Shaping a nanobody against a PqqD family protein

Our target was a PqqD family protein from an Ignavibacteria bacterium. The site joined a strand edge to a neighboring helix, where basic side chains flanked a hydrophobic patch. Nothing here was measured: every structure and every effect on binding was predicted by computation.

Here is the target: MIKSIFKKLSKQKTRIQNQVNLYDLIPQRNFEYEINKENLVNILVPKFSNKFLVQNLLPRLKAPYIKIKLDEIGSAVWLEIDGQKNVGEIARQLEERFGERIQPIEERLAKFFAQLNSNKFITFKKKE

And here is the starting nanobody: EVQLVESGGGLVQAGGSLRLSCVASGITLRDGFTAWYRQPPGNERDWVATILSFGTMYADSVKGRFTVSRDNAKNTLYLQMNSLEPEDTATYYCWDEDHDIWGQGTLVTVSS

Co-folded model of the target and the binder:
């Protein structure tokens, strides 16, 4: 199941490759999350894509989610995603907080947001 | 010229540990989407663990026992496998999503 999900999800390399202004895009979270004991984000991805099964089966399962554990930087990125700030605004806040630890920030965030988007953990708001 | 090479497999008793390595050449693993899969004898490949730029995820069957990590200086992906069970017996492969390439695999046999 999870192997099939990763292989079927489209890659976002083409959009970024064509110099789309990633920094102008506004990310939105597609899944719930929790804060773990290490004060880091776990993204909660339902194991089933069927809406009926998600609504009726997941609450009864012992482990209904695949948890994506983010590190300190990944958690900070995730928590800044509010559906209002664009990627550029998020990047500036992260650069201020992490300094050299996140450099080169443009390349690293572009890859991370592409990973989040290609796996449907986020979507970008449509261009106007 | 682009390749992934796994190593570190072998025979181990149940409860033991192994660390697998996946060395990349011709591509850079830093901030990549890279994963470990395994193929038990006579079965299909199953997902094991994935590393992202700033995160990791694990199949339920290995969570808490296996740890995926990356050494950017060595351009190497690792899978630390602890508390091994006979059901972990498989050929382990690394896979890089950006280039859709697989290694040749390394065999892990866990005896009871």
């Amino acid at each position: 199941m999870i192997k099939s999900i990763f292989k079927k999800l489209s890659k976002q390399k083409t959009r970024i490759q064509n110099q789309v202004n990633l920094y102008d895009l506004i990310p939105q979270r597609n899944f719930e999350y929790e804060i773990n004991k290490e004060n880091l984000v776990n993204i909660l991805v339902p194991k089933f894509s069927n809406k009926f099964l998600v609504q009726n089966l997941l609450p009864r399962l012992k482990a209904p989610y695949i948890k994506i554990k983010l590190d300190e930087i990944g958690s900070a990125v995730w928590l800044e995603i509010d559906g209002q700030k664009n990627v550029g605004e998020i990047a500036r806040q992260l650069e201020e907080r992490f300094g050299e630890r996140i450099q080169p920030i443009e390349e690293r965030l572009a890859k991370f947001f592409a990973q989040l988007n290609s796996n449907k953990f986020i979507t970008f708001k449509k261009k106007e | 010229e682009v390749q992934l090479v796994e190593s570190g497999g072998g025979l181990v008793q149940a409860g033991g540990s192994l660390r697998l390595s996946c060395v990349a050449s011709g591509i850079t693993l830093r901030d990549g989407f890279t994963a470990w899969y395994r193929q038990p004898p006579g079965n299909e490949r199953d997902w094991v663990a994935t590393i992202l730029s700033f995160g990791t995820m694990y199949a339920d069957s290995v969570k808490g026992r296996f740890t995926v990590s990356r050494d950017n200086a060595k351009n190497t992906l690792y899978l630390q496998m602890n508390s091994l069970e006979p059901e972990d017996t498989a050929t382990y492969y690394c896979w890089d999503e950006d280039h859709d390439i697989w290694g040749q695999g390394t065999l892990v046999t866990v005896s009871s």

Numbering runs sequentially along each chain. At the start, the binder's CDR2 loop paired its backbone with target Lys69 and Asp71, while CDR1 lay against the helix carrying target Arg108, Lys111, Phe112 and Gln115. Each round mutated the binder and was compared with the working design, the best one so far.

Round one was Phe33Tyr + Met57Tyr. Phe33, in CDR1, had rested against target Gln115 and Asn119, and Met57, in CDR2, against target Ile68. The change seemed to hurt predicted binding badly. No reliable pose emerged, perhaps because one or both tyrosines needed more room than the site offered.

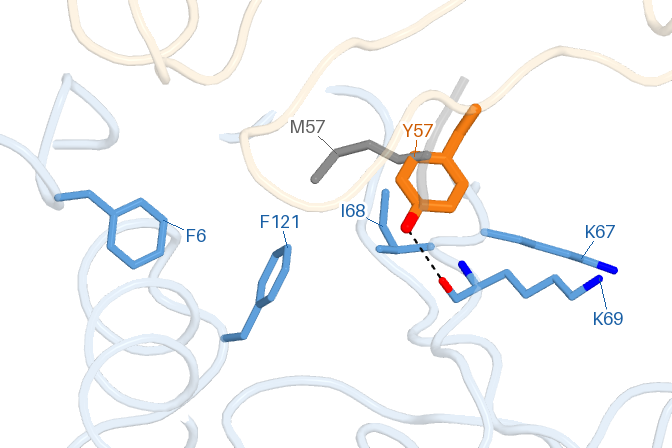
Met57Tyr near target Lys67, Ile68 and Lys69, with the old side chain gray, the new one orange and target residues blue. These views use one predicted model apiece and draw its polar contacts as dashes; the text goes by what most predictions agree on, which may be fewer bonds.

Round two tried Gly32Asn + His99Asn. Gly32 in CDR1 had only grazed target Gln115, and His99 in CDR3 target Lys11. Here the call was that predicted binding stayed about flat, so we kept the starting design. Asn32 hydrogen-bonded to target Lys111, Asn99 found no lasting partner, and framework Trp47 gained packing on target Ile66. The new contacts brought no evident net benefit.

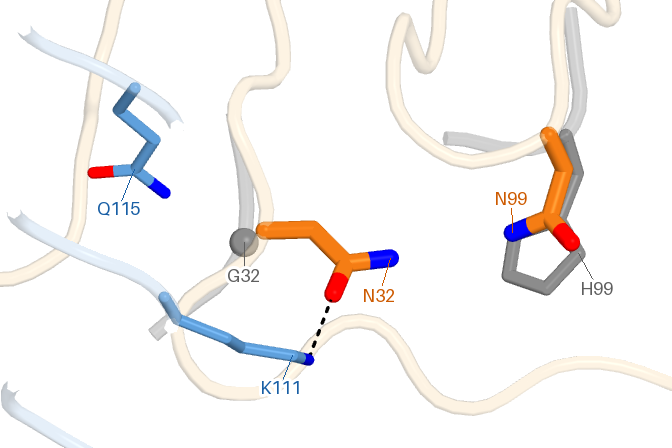
Gly32Asn + His99Asn, with target Lys111 and Gln115.

Round three brought Ser53Lys + Phe54Trp to CDR2. Ser53 had touched target Phe112 and hydrogen-bonded to target Gln115. Phe54 had paired its backbone with target Asp71 and nestled among target Ile73, Gly74, Arg108 and Phe112. The mutations greatly weakened predicted binding, leaving no trustworthy pose. Both added bulk in a snug spot, and lysine probably disliked the basic helix.

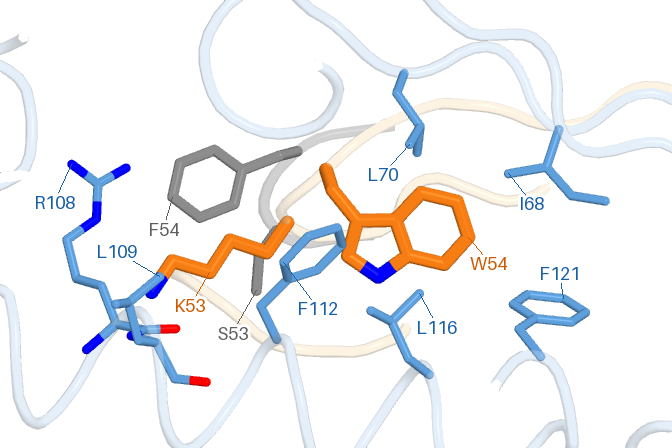
Ser53Lys + Phe54Trp laid onto the earlier pose, near target Leu70, Arg108 and Phe112.

Round four tested Phe33Ala + Met57Ser, replacing the side chains that lay against target Gln115 and Asn119 and against target Ile68. With these installed, the nanobody was expected to prove a superior binder, and it became the working design. The pose shifted. Ala33 still touched target Gln115, while Ser57 kept target Ile68 and added a hydrogen bond to the backbone of target Lys67. Smaller side chains may have let the binder settle, though neither mutation could claim the gain alone.

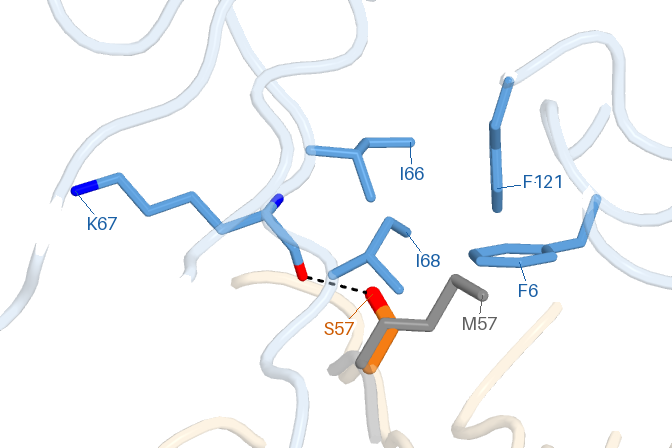
Met57Ser beside target Phe6, Lys67 and Ile68.

Round five was Gly55Arg + Thr56Leu. Gly55 had brushed target Lys69, Leu70 and Asp71, and Thr56 had paired backbones with target Lys69. The predicted verdict was a severely impaired binder, without a dependable pose. Glycine permits backbone angles that other residues resist, so its loss may have distorted the CDR2 turn, and leucine favors a strand less than threonine does.

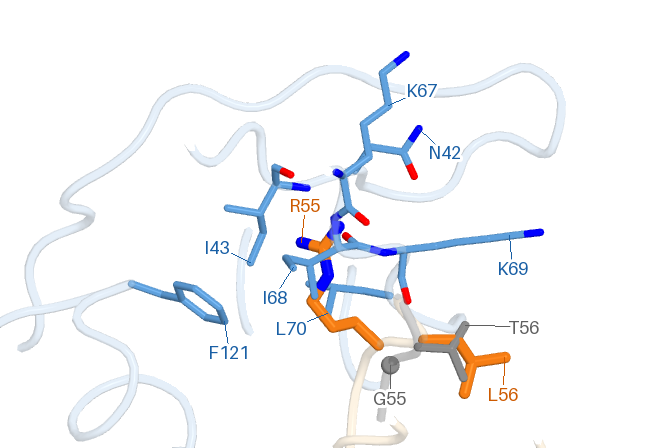
Gly55Arg + Thr56Leu overlaid on the earlier pose, by target Ile68, Lys69 and Leu70.

Round six combined Ser53His + Trp95Gln. Ser53 had engaged target Phe112 and Gln115, while Trp95 in CDR3 had no consistent contact. Afterward, computed affinity was far lower. The binder moved, and Gln95 found no partner. His53 hydrogen-bonded to target Arg108, but binder Asp31 lost its salt bridge to that arginine and its bond to target Gln115, ending up near the like charge of target Glu107. The larger histidine may have displaced CDR1.

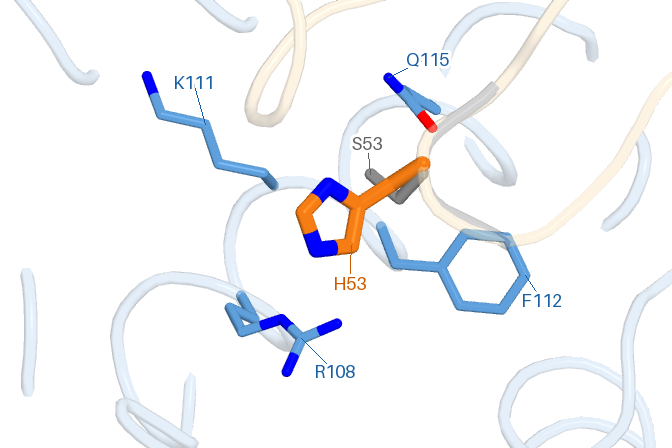
Ser53His with target Arg108, Lys111, Phe112 and Gln115.

Round seven was Ser53Gly + Gly55Ser. The serine had contacted target Phe112 and Gln115, and the glycine had skimmed the strand edge. This change appeared very harmful to predicted binding, and the complex could not be modelled with confidence. Moving the glycine probably loosened the turn at one point while straining it at another.

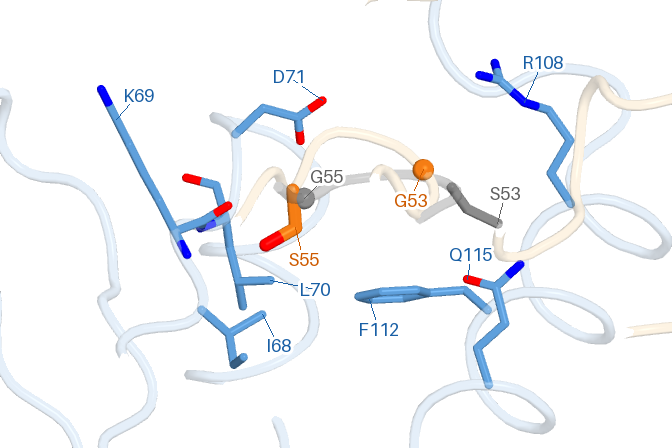
Ser53Gly + Gly55Ser placed on the earlier pose, near target Asp71, Phe112 and Gln115.

Round eight tried Gly55Asn + Ser57Arg. Gly55 had lain lightly along the strand, and Ser57 had held target Lys67 and Ile68. The call was that predicted binding fell steeply, with no settled pose. Asparagine can often stand in for glycine in turns, so the culprit might instead have been the long, positive arginine beside the target's lysines.

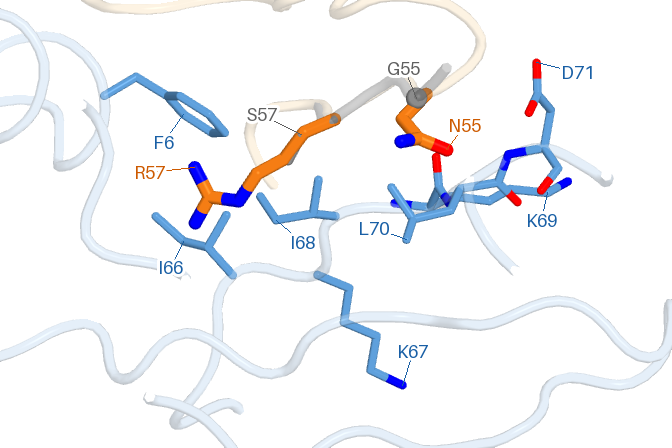
Gly55Asn + Ser57Arg laid onto the earlier pose, along target Lys67, Ile68 and Lys69.

Round nine brought Leu52His + Phe54Ala. Leu52 in CDR2 had leaned on target Gln115, and Phe54 had filled the pocket by target Ile73 and Phe112. The pair sharply weakened modelled binding, and placement became uncertain. Alanine would have left that pocket largely empty, while histidine made its neighborhood more polar.

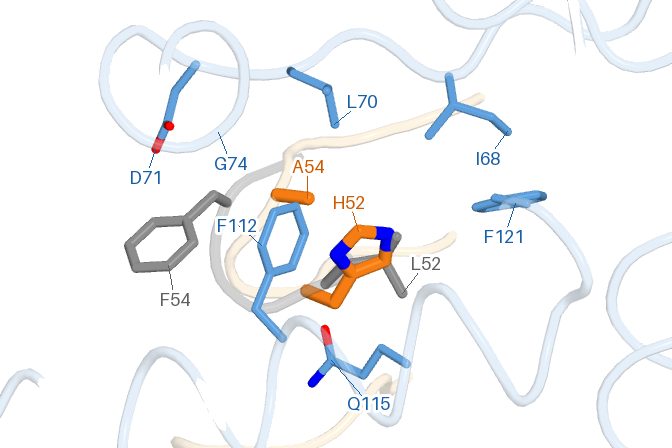
Leu52His + Phe54Ala overlaid on the earlier pose, near target Asp71, Phe112 and Gln115.

Round ten tested Arg30Leu + Gly32Ile in CDR1. Arg30 had sat near the like charge of target Arg108, and Gly32 had just reached target Gln115. With these in place, we had a roughly equivalent binder by prediction, and the working design stood. Both new side chains merely skimmed the helix, which suggested that this rim offered little hydrophobic packing. Removing the apparent repulsion gave no visible gain.

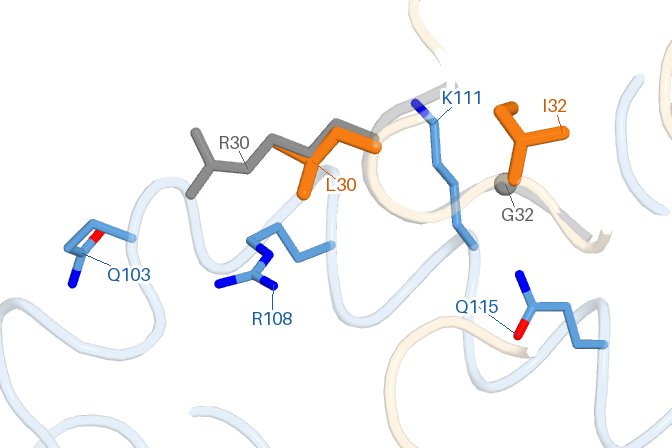
Arg30Leu + Gly32Ile with target Arg108, Lys111 and Gln115.

Round eleven was Ser57Met + Glu97His. Ser57 had bonded to the backbone of target Lys67, and Glu97 in CDR3 had grazed target Ser10. The computed verdict was a much poorer binder, lacking a credible pose. Methionine gave up the hydroxyl, but the starting design had accommodated it, so losing an acid near this basic target may also have mattered.

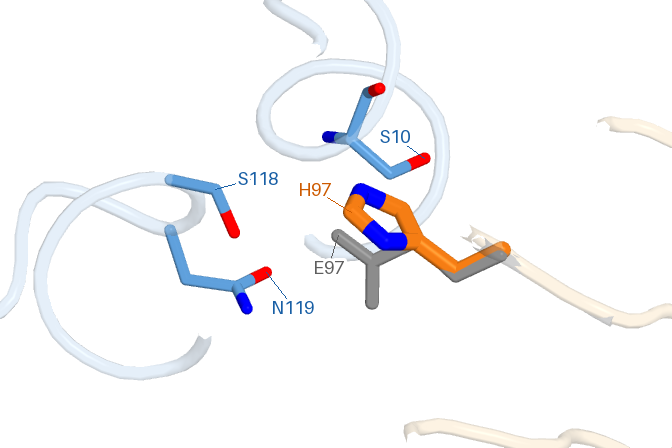
Glu97His placed on the earlier pose, beside target Ser10, Ser118 and Asn119.

Round twelve paired Gly32Asn + Leu52Gly. Gly32 had faintly touched target Gln115, and Leu52 had packed against it. After these mutations, expected affinity was much lower and no clear pose formed. Since Asn32 had been tolerated in round two, suspicion fell on the loss of leucine's packing and its support for CDR2.

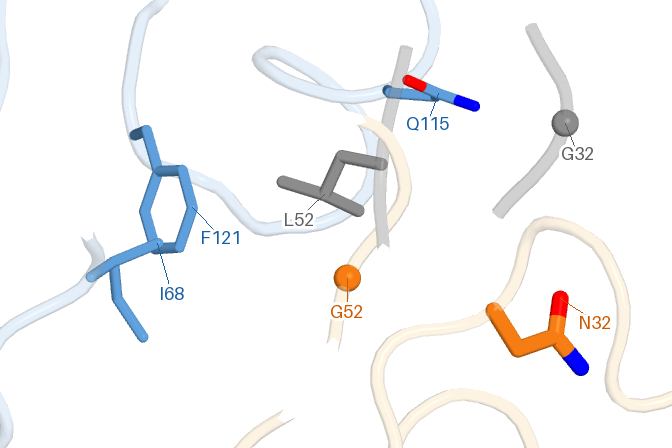
Gly32Asn + Leu52Gly, with target Ile68, Gln115 and Phe121.

Round thirteen tried Asp31Gln + Phe54Ile. Asp31 in CDR1 had formed the salt bridge to target Arg108, and Phe54 had occupied the pocket beside it. The change seemed to damage predicted binding heavily, leaving the pose unresolved. Glutamine lacked the charge, and branched isoleucine probably fitted poorly where a flat ring had been.

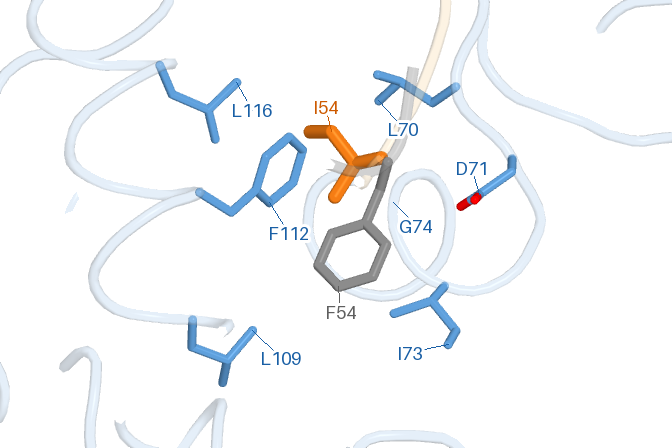
Phe54Ile laid onto the earlier pose, among target Asp71, Ile73, Gly74 and Phe112.

Round fourteen was Gly32Asn + Phe54His, replacing the glycine near target Gln115 and the ring in the pocket. The call was that predicted binding went up, and this became the working design. Asn32 and the backbone of Arg30 bonded to target Lys111. His54 kept the backbone pairing and most of the packing, and added a hydrogen bond to target Asp71. Packing against target Arg108 by binder positions 31 and 54 lapsed, as did that of Ser53 on target Phe112. The polar gains perhaps outweighed those losses.

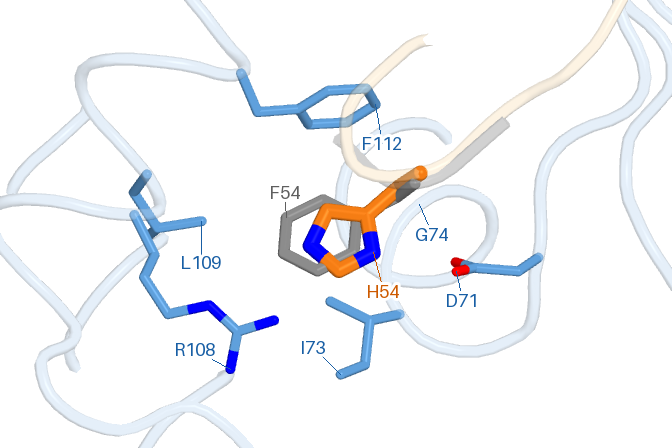
Phe54His with target Asp71, Ile73, Gly74, Arg108 and Phe112.

Round fifteen brought Ser53Ala + His54Phe. Ser53 had been hydrogen-bonding to target Gln115, and His54 to target Asp71. The mutations strengthened predicted binding and were carried forward. Ala53 packed on target Phe112 and kept its backbone bond to target Gln115. Phe54 and Asp31 again pressed against target Arg108, and Trp47 against target Ile66. Close nonpolar packing was apparently worth more than the lost side-chain bonds, and the gain in round fourteen might have owed more to Asn32 than to histidine.

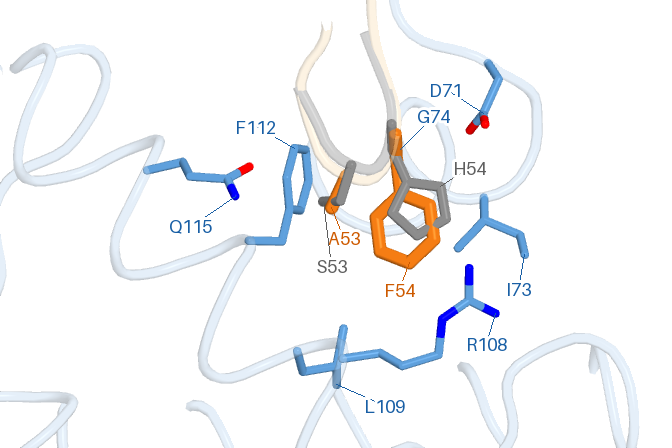
Ser53Ala + His54Phe with target Asp71, Arg108, Phe112 and Gln115.

Round sixteen tested Arg30Leu + Glu97Pro. Arg30 had bonded through its backbone to target Lys111, and Glu97 by now hydrogen-bonded to target Ser118 and Asn119. With these installed, the nanobody was expected to be an inferior binder. Leu30 retained the backbone bond, but Pro97 made no lasting contact. As Leu30 had been tolerated earlier, proline was the likelier cause.

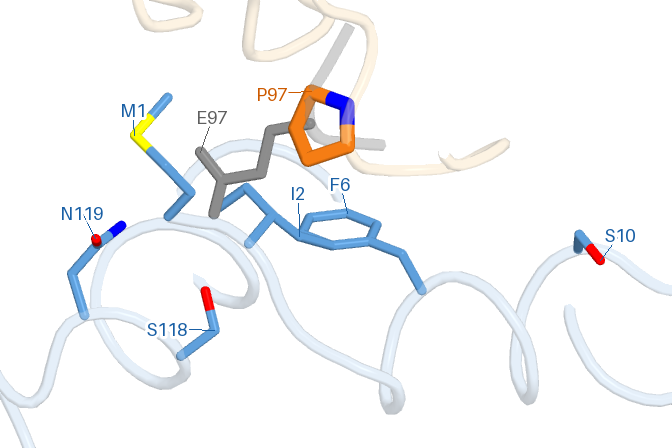
Glu97Pro near target Ser10, Ser118 and Asn119.

Round seventeen was Ala33Val + Phe54Pro. Ala33 had touched target Gln115, and Phe54 had supplied pocket packing and the backbone bond to target Asp71. The predicted verdict was a greatly impaired binder, with no convincing pose. Proline has neither an aromatic ring nor a backbone amide hydrogen, so it probably disrupted this anchor whatever valine did.

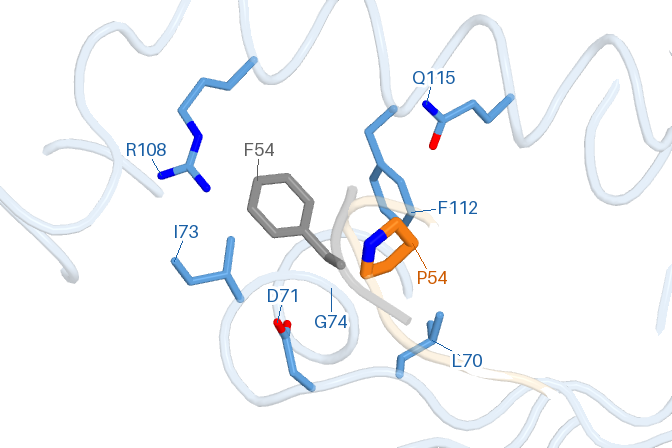
Phe54Pro overlaid on the earlier pose, among target Asp71, Ile73, Arg108 and Phe112.

Round eighteen tried Gly55Gln + Asp98Ser. Gly55 had brushed the strand edge, and Asp98 in CDR3 had brushed target Gln115. Computed affinity was far lower afterward, and the binder could not be placed reliably. Such slight contacts did not explain the drop, though strain in the turn might have.

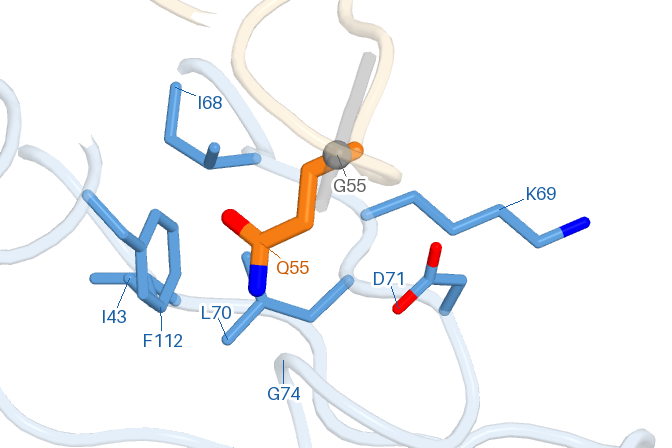
Gly55Gln placed on the earlier pose, by target Lys69, Leu70 and Asp71.

Round nineteen paired Gly55Val + Asp100Glu. Gly55 had lightly touched target Lys69 through Asp71, while Asp100 in CDR3 had no regular partner. The change seemed to hurt predicted binding severely. Val55 packed on target Leu70 and Phe112, Glu100 stayed unengaged, and binder Asp98 gained a salt bridge to target Lys111. But the pose shifted, detaching Ala33 from target Gln115, Trp47 from target Ile66, and Ser57 from target Lys67. Valine probably acted as a wedge.

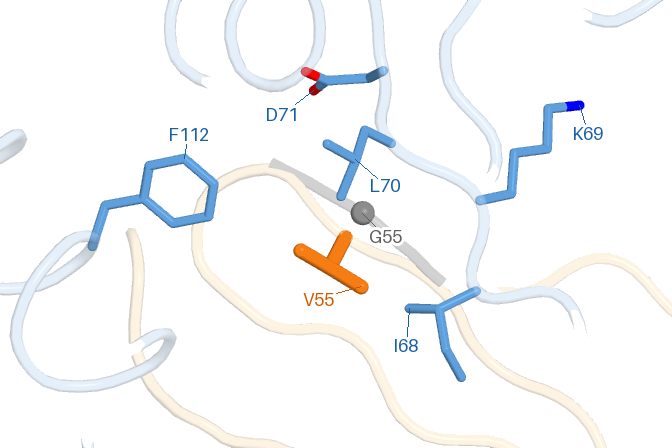
Gly55Val with target Lys69, Leu70, Asp71 and Phe112.

The best design overall came from round fifteen and carried Gly32Asn + Phe33Ala + Ser53Ala + Met57Ser. Its predicted binding was far better than the start's, and its interface was modelled with confidence.

Here is its sequence: EVQLVESGGGLVQAGGSLRLSCVASGITLRDNATAWYRQPPGNERDWVATILAFGTSYADSVKGRFTVSRDNAKNTLYLQMNSLEPEDTATYYCWDEDHDIWGQGTLVTVSS

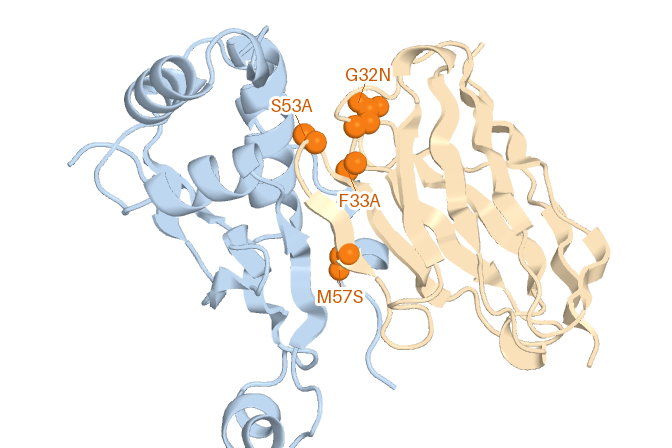
The whole final complex, with the target pale blue, the binder pale orange and side chains that differ from the start as orange spheres.

So what did this target want? The predictions favored a compact CDR2, paired with the target strand through the backbones of binder positions 54 and 56. Position 54 suited a modest flat ring, phenylalanine or histidine. Around it, the binder did best with leucine at 52, alanine at 53 against target Phe112, glycine at 55, and serine at 57 reaching the backbone of target Lys67.

Along the helix, the predictions favored an acidic Asp31 facing target Arg108, a polar Asn32 facing target Lys111, a small Ala33, and Glu97 bonding to target Ser118 and Asn119. Binder Tyr37, Trp47, Thr50 and Trp95 gathered around target Phe6, and binder Asp60 formed a salt bridge with target Lys47, though the worth of these contacts was never isolated.

Because mutations came in pairs, the warnings remain inferences. The predictions disfavored bulky or positive side chains at binder positions 53 and 57, losing the ring at 54, and proline at 54 or 97. Every variant that replaced Gly55 fared far worse, which suggests leaving that turn alone even though it scarcely touched the target.